# Side chains at the interface of a minibinder and a response regulatory domain

A tyrosine sits on a helix near the C-terminus of the target, a bacterial response regulatory domain-containing protein, with aliphatic side chains and a lysine around it. This surface and the adjoining strands, loops and helix formed the site for an 88-residue helical minibinder. All structures and binding outcomes described here were predicted by computer, and none was measured.

Target sequence: MNELSIILLVEDNPDDAELIQYAFEKADIRNPLVIVTDGDAAVDYIGRTGAYADRSGLPLPELILLDLKLPRRSGLEVLSFIRQHEPTRHTPVVVLTSSDQEADIRRSYERGANSFLVKPIGRDGLIDMARALKAYWIKLNHGVAL

Starting binder sequence: SFEELKSLFEKFFEAYDNATEDNIDEILEKAKELQKEMQEKYIEIILEYVKQEGGENGEEAVSILAQALLLFLLFHHLYRKLEEKYVQ

A model of the two together, with the target as the first chain:
Amino acid sequence: MNELSIILLVEDNPDDAELIQYAFEKADIRNPLVIVTDGDAAVDYIGRTGAYADRSGLPLPELILLDLKLPRRSGLEVLSFIRQHEPTRHTPVVVLTSSDQEADIRRSYERGANSFLVKPIGRDGLIDMARALKAYWIKLNHGVAL
Amino acid sequence: SFEELKSLFEKFFEAYDNATEDNIDEILEKAKELQKEMQEKYIEIILEYVKQEGGENGEEAVSILAQALLLFLLFHHLYRKLEEKYVQ
Repeated sequence: MNELSIILLVEDNPDDAELIQYAFEKADIRNPLVIVTDGDAAVDYIGRTGAYADRSGLPLPELILLDLKLPRRSGLEVLSFIRQHEPTRHTPVVVLTSSDQEADIRRSYERGANSFLVKPIGRDGLIDMARALKAYWIKLNHGVAL
Repeated sequence: SFEELKSLFEKFFEAYDNATEDNIDEILEKAKELQKEMQEKYIEIILEYVKQEGGENGEEAVSILAQALLLFLLFHHLYRKLEEKYVQ
């Protein structure tokens, strides 16, 4: 995974999407950030169907940031699709949730989420998240050392 | 408990470093158990953060959550590397 790898953000709130873009800029993350705003668009992007059918043969995301609260198809339904779709079944998914309920968190892990961030996250929290993602990229490129 | 989460990851990383064709089944089984334990510790951290939202601990709690995110992403990456190397 390198700086050309696509990060997919599934987020219907434009203010939250803008904050994440800002945090990536502040952390000097240069990866393309593709934003889709509902669950059906996410499935089409990942599946390379519908409006995204022309992307056949192009790279799929290597990291997905997924809001659970989406119009139409829910975030949990998108997560299930990602795990059942062979090209993306192992793609890391970080769930963004406004839920503080333990059951919702556990359901996301049962559906294959790799990690969690609880909203609302302020600007500094998103910058810290972006720095953690950048540290992850660095470790991937240079090998893991504790 | 972030230190507990970090300790669990370090146990996995040690197992990862010791993986061979002869022990890969044991390593993967241990990794799945450690992942489940790590998930439980992370859920505890999230629930504590939610109860303490704001105040003097808010900034530290967010930093801890970001570091935990890194550990889970690294865990996932290393687990995939084991499967690619030994199970195919």

In the starting model, binder helix 3 ran from target G125 past the tyrosine, Y136, to H90. Helix 2 lay along target E102, I105, R106 and Y109, and helix 1 met the target's tail at V144 and L146. Each trial mutated the best binder so far, called the reference, and was compared with it.

## Helix 3 and the preceding loop

Trial 1 made F72M in helix 3, and the predicted effect was positive. The phenylalanine had only grazed target Y109, N114 and S115, and the methionine did the same, while binder Y42 gained a contact with target S115. A flexible side chain may have let its neighbours settle more easily than a rigid ring did. F72M was carried forward.

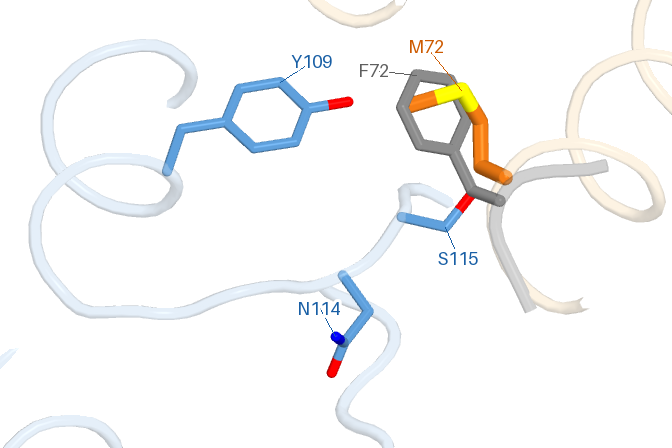
F72M beside target Y109, N114 and S115, with the old side chain in gray, the new one in orange and target residues in blue. The close-ups each come from a single predicted structure, whose polar contacts are dashed; a bond that most other predictions lack is treated as absent in the text.

E83Q, in trial 2, was predicted to be neutral. The glutamate, late in helix 3, had brushed target H90, whereas the glutamine made no lasting contact. The charge at this peripheral position seemed to matter little, and the reference was unchanged.

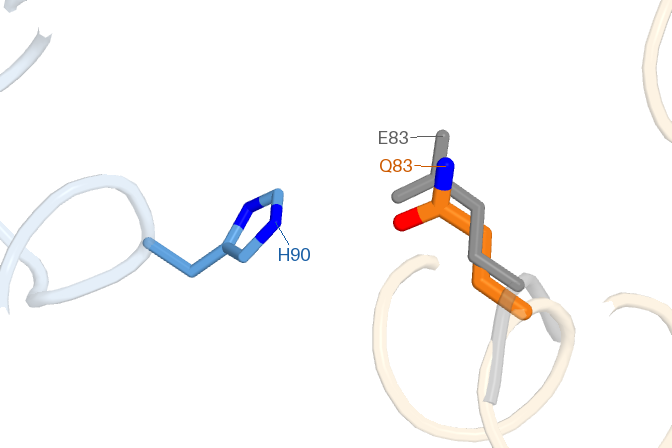
E83Q near target H90.

With L65Q in trial 3, predicted binding was stronger. The helix 3 leucine had rested against target M129, but the glutamine found no steady partner. Binder I43 gained a contact with target F116, while binder A66 and L70 lost theirs with target M129 and K139, respectively. These changes do not readily explain the gain. The mutation entered the reference.

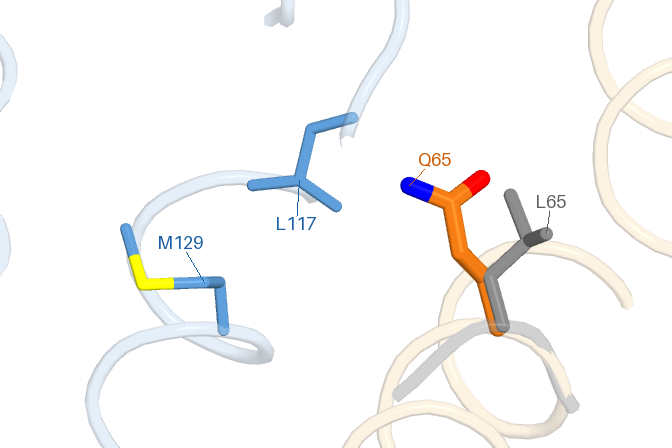
L65Q with target L117 and M129.

Trial 4 placed E53R in the binder's loop and came out level in the prediction. Where the glutamate had no stable contact, the arginine formed a salt bridge with target D100 and a hydrogen bond to the backbone of target K119. Binder Y42 also reached target Y109, but binder I43 and I46 parted from target F116 and V118. The lost packing may have offset the new polar bonds, and the reference kept E53.

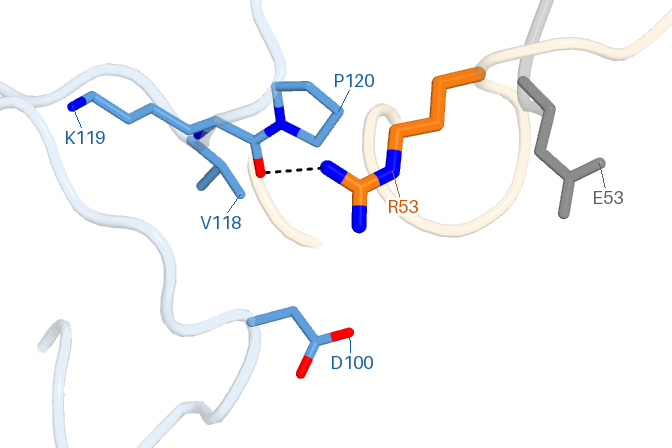
E53R with target D100, V118, K119 and P120.

## The hydrophobic face and its polar borders

The L69F variant of trial 5 was expected to be a weaker binder. From the middle of helix 3, the leucine had touched V94 on a target strand. The phenylalanine kept that contact and added target S115, L117, M129 and L133. A longer list of neighbours need not mean a better fit, and the ring may have crowded a space suited to leucine. L69 was retained.

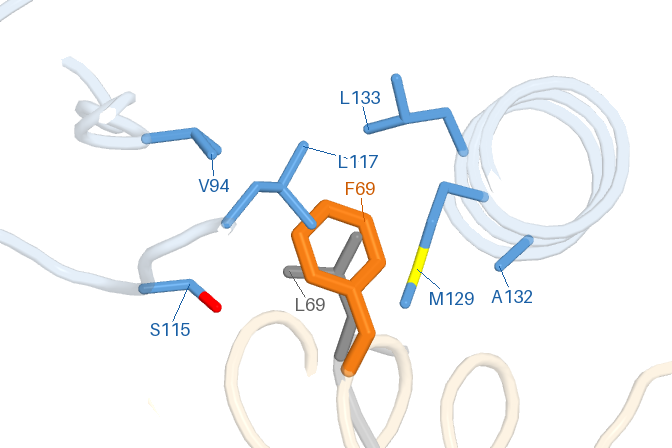
L69F among target V94, S115, L117, M129, A132 and L133.

In trial 6, E40W in helix 2 came out behind in the prediction. The glutamate had formed a salt bridge with target R106, although it also lay near the like charge of target E102. Tryptophan leaned against R106 without pairing with its charge, and binder I43 lost contact with that arginine. These losses probably outweighed any relief of repulsion, and E40 stayed.

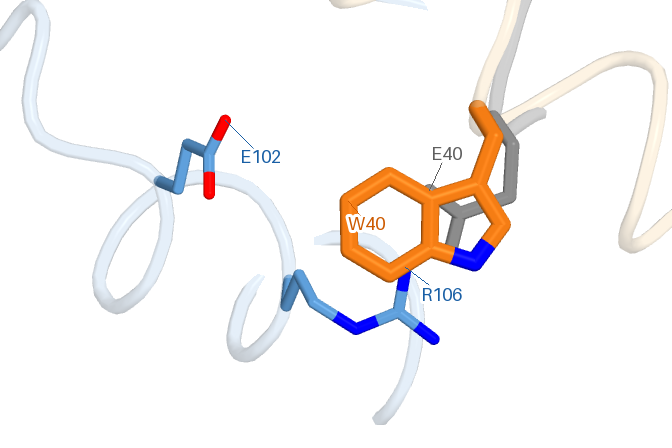
E40W beside target E102 and R106.

Trial 7 made L74V in helix 3, with a negative predicted effect. Leucine had lain against target Y136 and K139, whereas the shorter valine scarcely reached them or target V144. Binder Q65 and A66 gained contacts with target M129, apparently too little to compensate for poorer coverage of the tyrosine ring and lysine chain. The mutation was dropped.

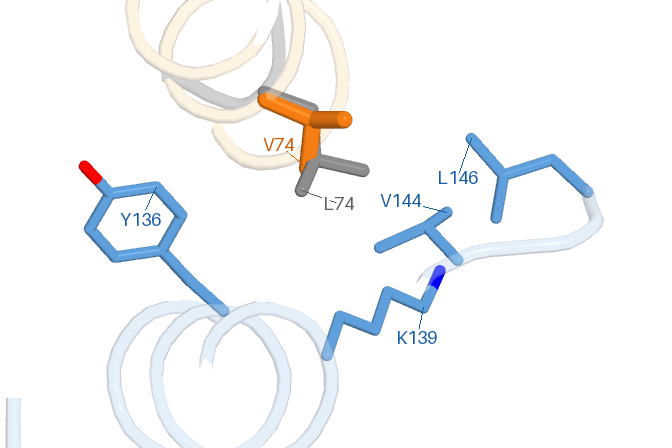
L74V with target Y136, K139, V144 and L146.

L73V, in trial 8, was predicted to be strongly deleterious. This helix 3 leucine had also contacted target Y136, and with valine the binder could no longer be placed reliably on the target. Valine is shorter and, being branched at the beta carbon, less favorable in a helix, so either property could have contributed. The reference kept L73.

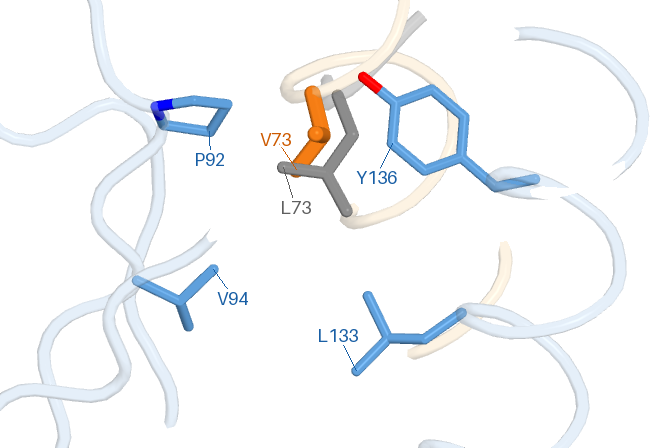
L73V with target P92, V94, L133 and Y136.

Trial 9 made L73F at the same position, and predicted binding was far weaker. Again the leucine's contact with target Y136 gave way to a complex too uncertain to interpret. Since both a smaller and a larger hydrophobic residue fared badly, the site probably depended on the shape of leucine as well as its hydrophobicity. L73 remained in place.

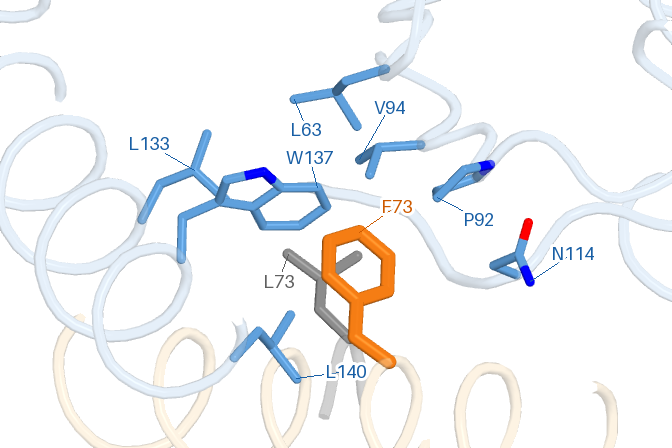
L73F with nearby target residues, including P92, V94, L133, W137 and L140.

The H76M variant in trial 10 came out far behind in the prediction. The histidine, a turn further along helix 3, had nestled against target P92 and N114 and formed hydrogen bonds to N114 and the backbone of target H90. Methionine kept only the packing against N114, and binder F13 and I46 lost contact with target V144 and V118. The histidine's hydrogen bonds may therefore have helped position the whole binder. H76 was retained.

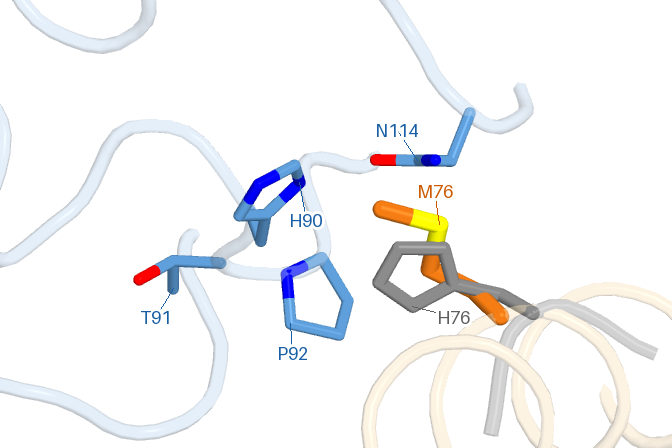
H76M beside target H90, T91, P92 and N114.

## Helix 2 and the flanks of helix 3

Trial 11 introduced Y42E in helix 2, which was predicted to be beneficial. The tyrosine had lain against target F116, with hydrogen bonds to that residue's backbone and to target S115. Glutamate instead sat against S115 and formed hydrogen bonds with it and target Y109, whose hydroxyl groups are natural partners for a carboxylate.

Elsewhere, binder Y49 met target V118 and bonded to the backbone of target P120, and binder Q65 bonded to the V118 backbone. Binder I43 and V50 lost contact with target F116 and V118. The gain may have come from this wider hydrogen-bond network as much as from the glutamate itself. Y42E joined the reference.

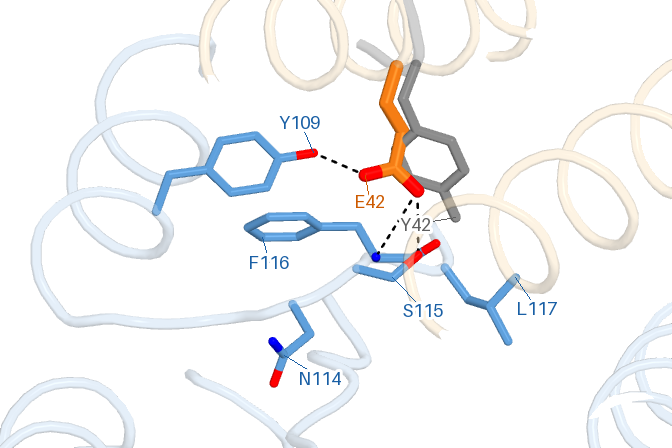
Y42E with target Y109, N114, S115, F116 and L117.

In trial 12, E59K left predicted binding about the same. Neither glutamate nor lysine, near the start of helix 3, held a steady contact with the target, which may be why reversing the charge had so little effect. The mutation was not kept.

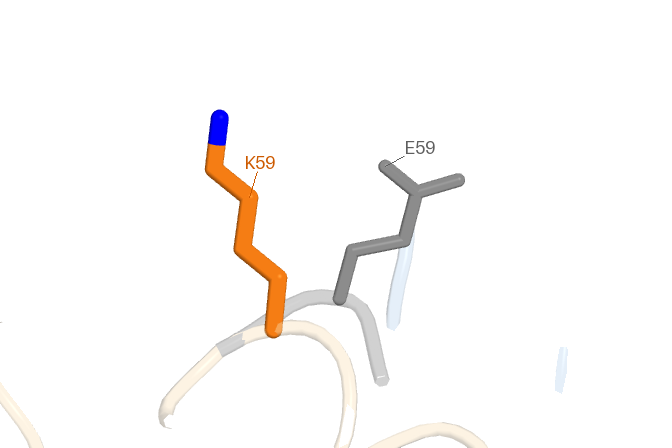
E59K, with no target residue close enough to be drawn.

L74F was predicted to be neutral in trial 13. Phenylalanine preserved the leucine's contacts with target Y136 and K139, although binder F13, L70 and L78 lost theirs with target L146, A135 and V144, respectively. Taken with L74V, this suggested that the position needed sufficient reach but gained nothing from extra bulk. The reference kept leucine.

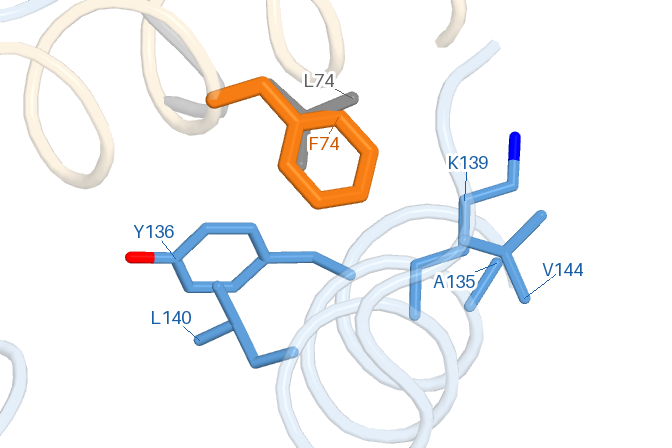
L74F among target A135, Y136, K139, L140 and V144.

Trial 14 made Q39I in helix 2, and the predicted effect was negligible. Both side chains rested against target Y109, so the glutamine's amide appeared dispensable and a more hydrophobic surface offered no evident advantage. Q39 stayed.

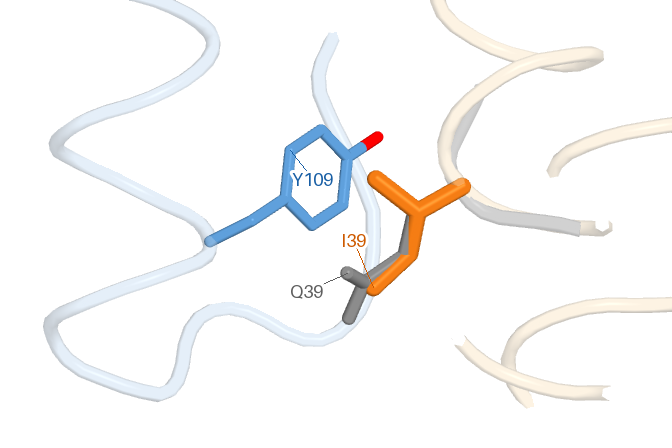
Q39I beside target Y109.

The I43A variant of trial 15 came out about even in the prediction. From helix 2, isoleucine had contacted target E102, I105, R106 and Y109, whereas alanine only skimmed I105 and Y109. The salt bridge between binder E40 and target R106 also disappeared. The contacts do not explain this tolerance, which cautions against blaming the E40W result on the salt bridge alone. I43 was retained.

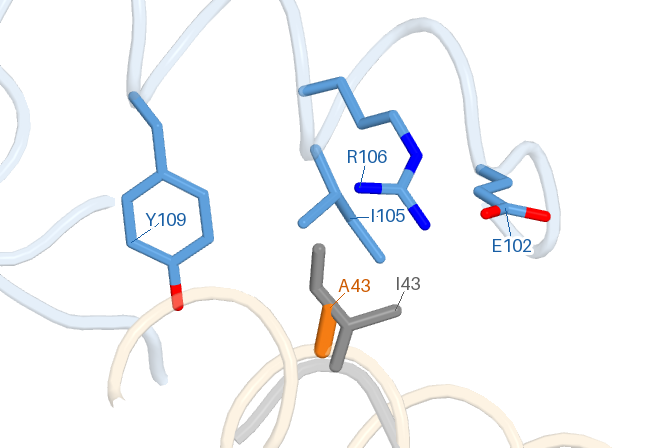
I43A with target E102, I105, R106 and Y109.

## The binder's loop and the target's tail

Trial 16 combined E53R in the loop with V62A in helix 3, and the variant was expected to be a stronger binder. Unlike the unengaged glutamate, the arginine lay against target D100 and I121 and formed a salt bridge with D100. The valine had touched target G125, while alanine made only glancing contact with G125 and P120. Binder Y49 settled against target P120 and moved its hydrogen bond from that residue's backbone to that of target I121, and binder I46 lost contact with target V118.

The smaller residue may have allowed the loop a better approach. However, V62A was never tried alone, and E53R alone had been neutral in a reference lacking Y42E, so neither can be given the credit. Both were carried forward.

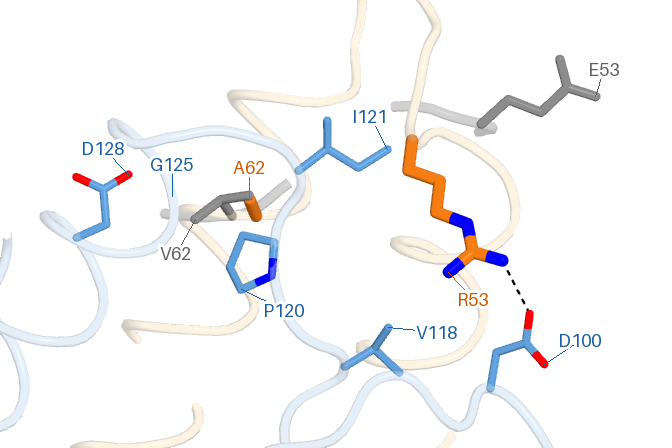
E53R and V62A with target D100, V118, P120, I121, G125 and D128.

With L78I in trial 17, predicted binding was essentially unchanged. Leucine and isoleucine both reached from helix 3 to target V144, suggesting that this tail contact was insensitive to where the side chain branched. The reference kept L78.

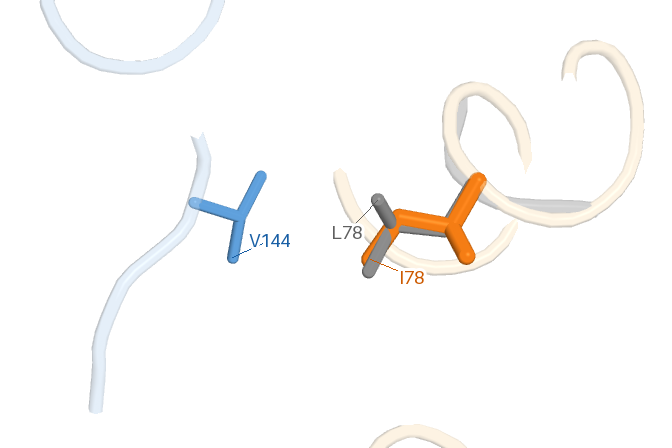
L78I beside target V144.

Trial 18 made F13H in helix 1, which was predicted to be neutral. Phenylalanine had covered target V144 and L146. Histidine kept only V144, which binder L74 now touched as well. A smaller, more polar ring seemed acceptable at this edge of the site, but the mutation was not adopted.

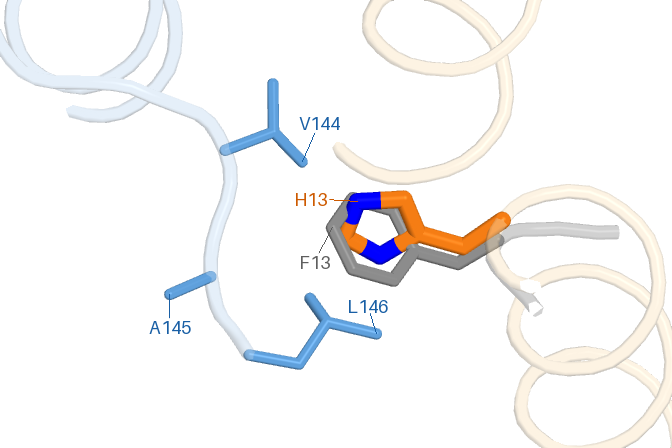
F13H with target V144, A145 and L146.

## The whole interface

The best design was the variant from trial 16, carrying Y42E, E53R, V62A, L65Q and F72M. Its predicted binding was far stronger than that of the starting design, and its interface was modelled with confidence.

Final binder sequence: SFEELKSLFEKFFEAYDNATEDNIDEILEKAKELQKEMQEKEIEIILEYVKQRGGENGEEAASIQAQALLLMLLFHHLYRKLEEKYVQ

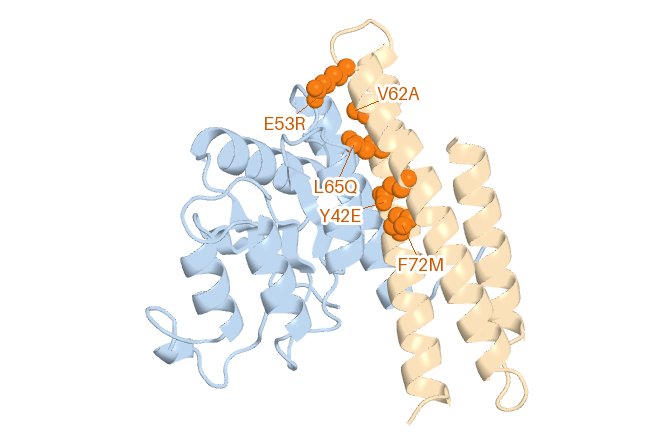
The final complex, with the target in pale blue, the binder in pale orange and the side chains that differ from the start as orange spheres.

For this target, the predictions favored a helix 3 with closely fitted side chains. The most sensitive binder positions were L73, against target V94 and Y136, and H76, hydrogen bonded to target N114 and the H90 backbone. Binder position 69 did better with leucine than with phenylalanine, while position 74 accepted either as a cover for target Y136 and K139. Flexible methionine was preferred to phenylalanine at binder position 72, beside target S115.

Around this core, the predictions favored polar partners: binder E42 for target Y109 and S115, binder Q65 beside the backbone of target V118, and binder R53 for target D100, in combination with a small residue at binder position 62. Binder positions 13, 39, 43, 59, 78 and 83 tolerated the substitutions tried.

The changes to avoid, as predicted, were valine at binder position 73 or 74, phenylalanine at 69 or 73, tryptophan in place of E40, and loss of the hydrogen-bonding histidine at 76. Matching shape and well-placed polar groups appeared to serve this surface better than added bulk.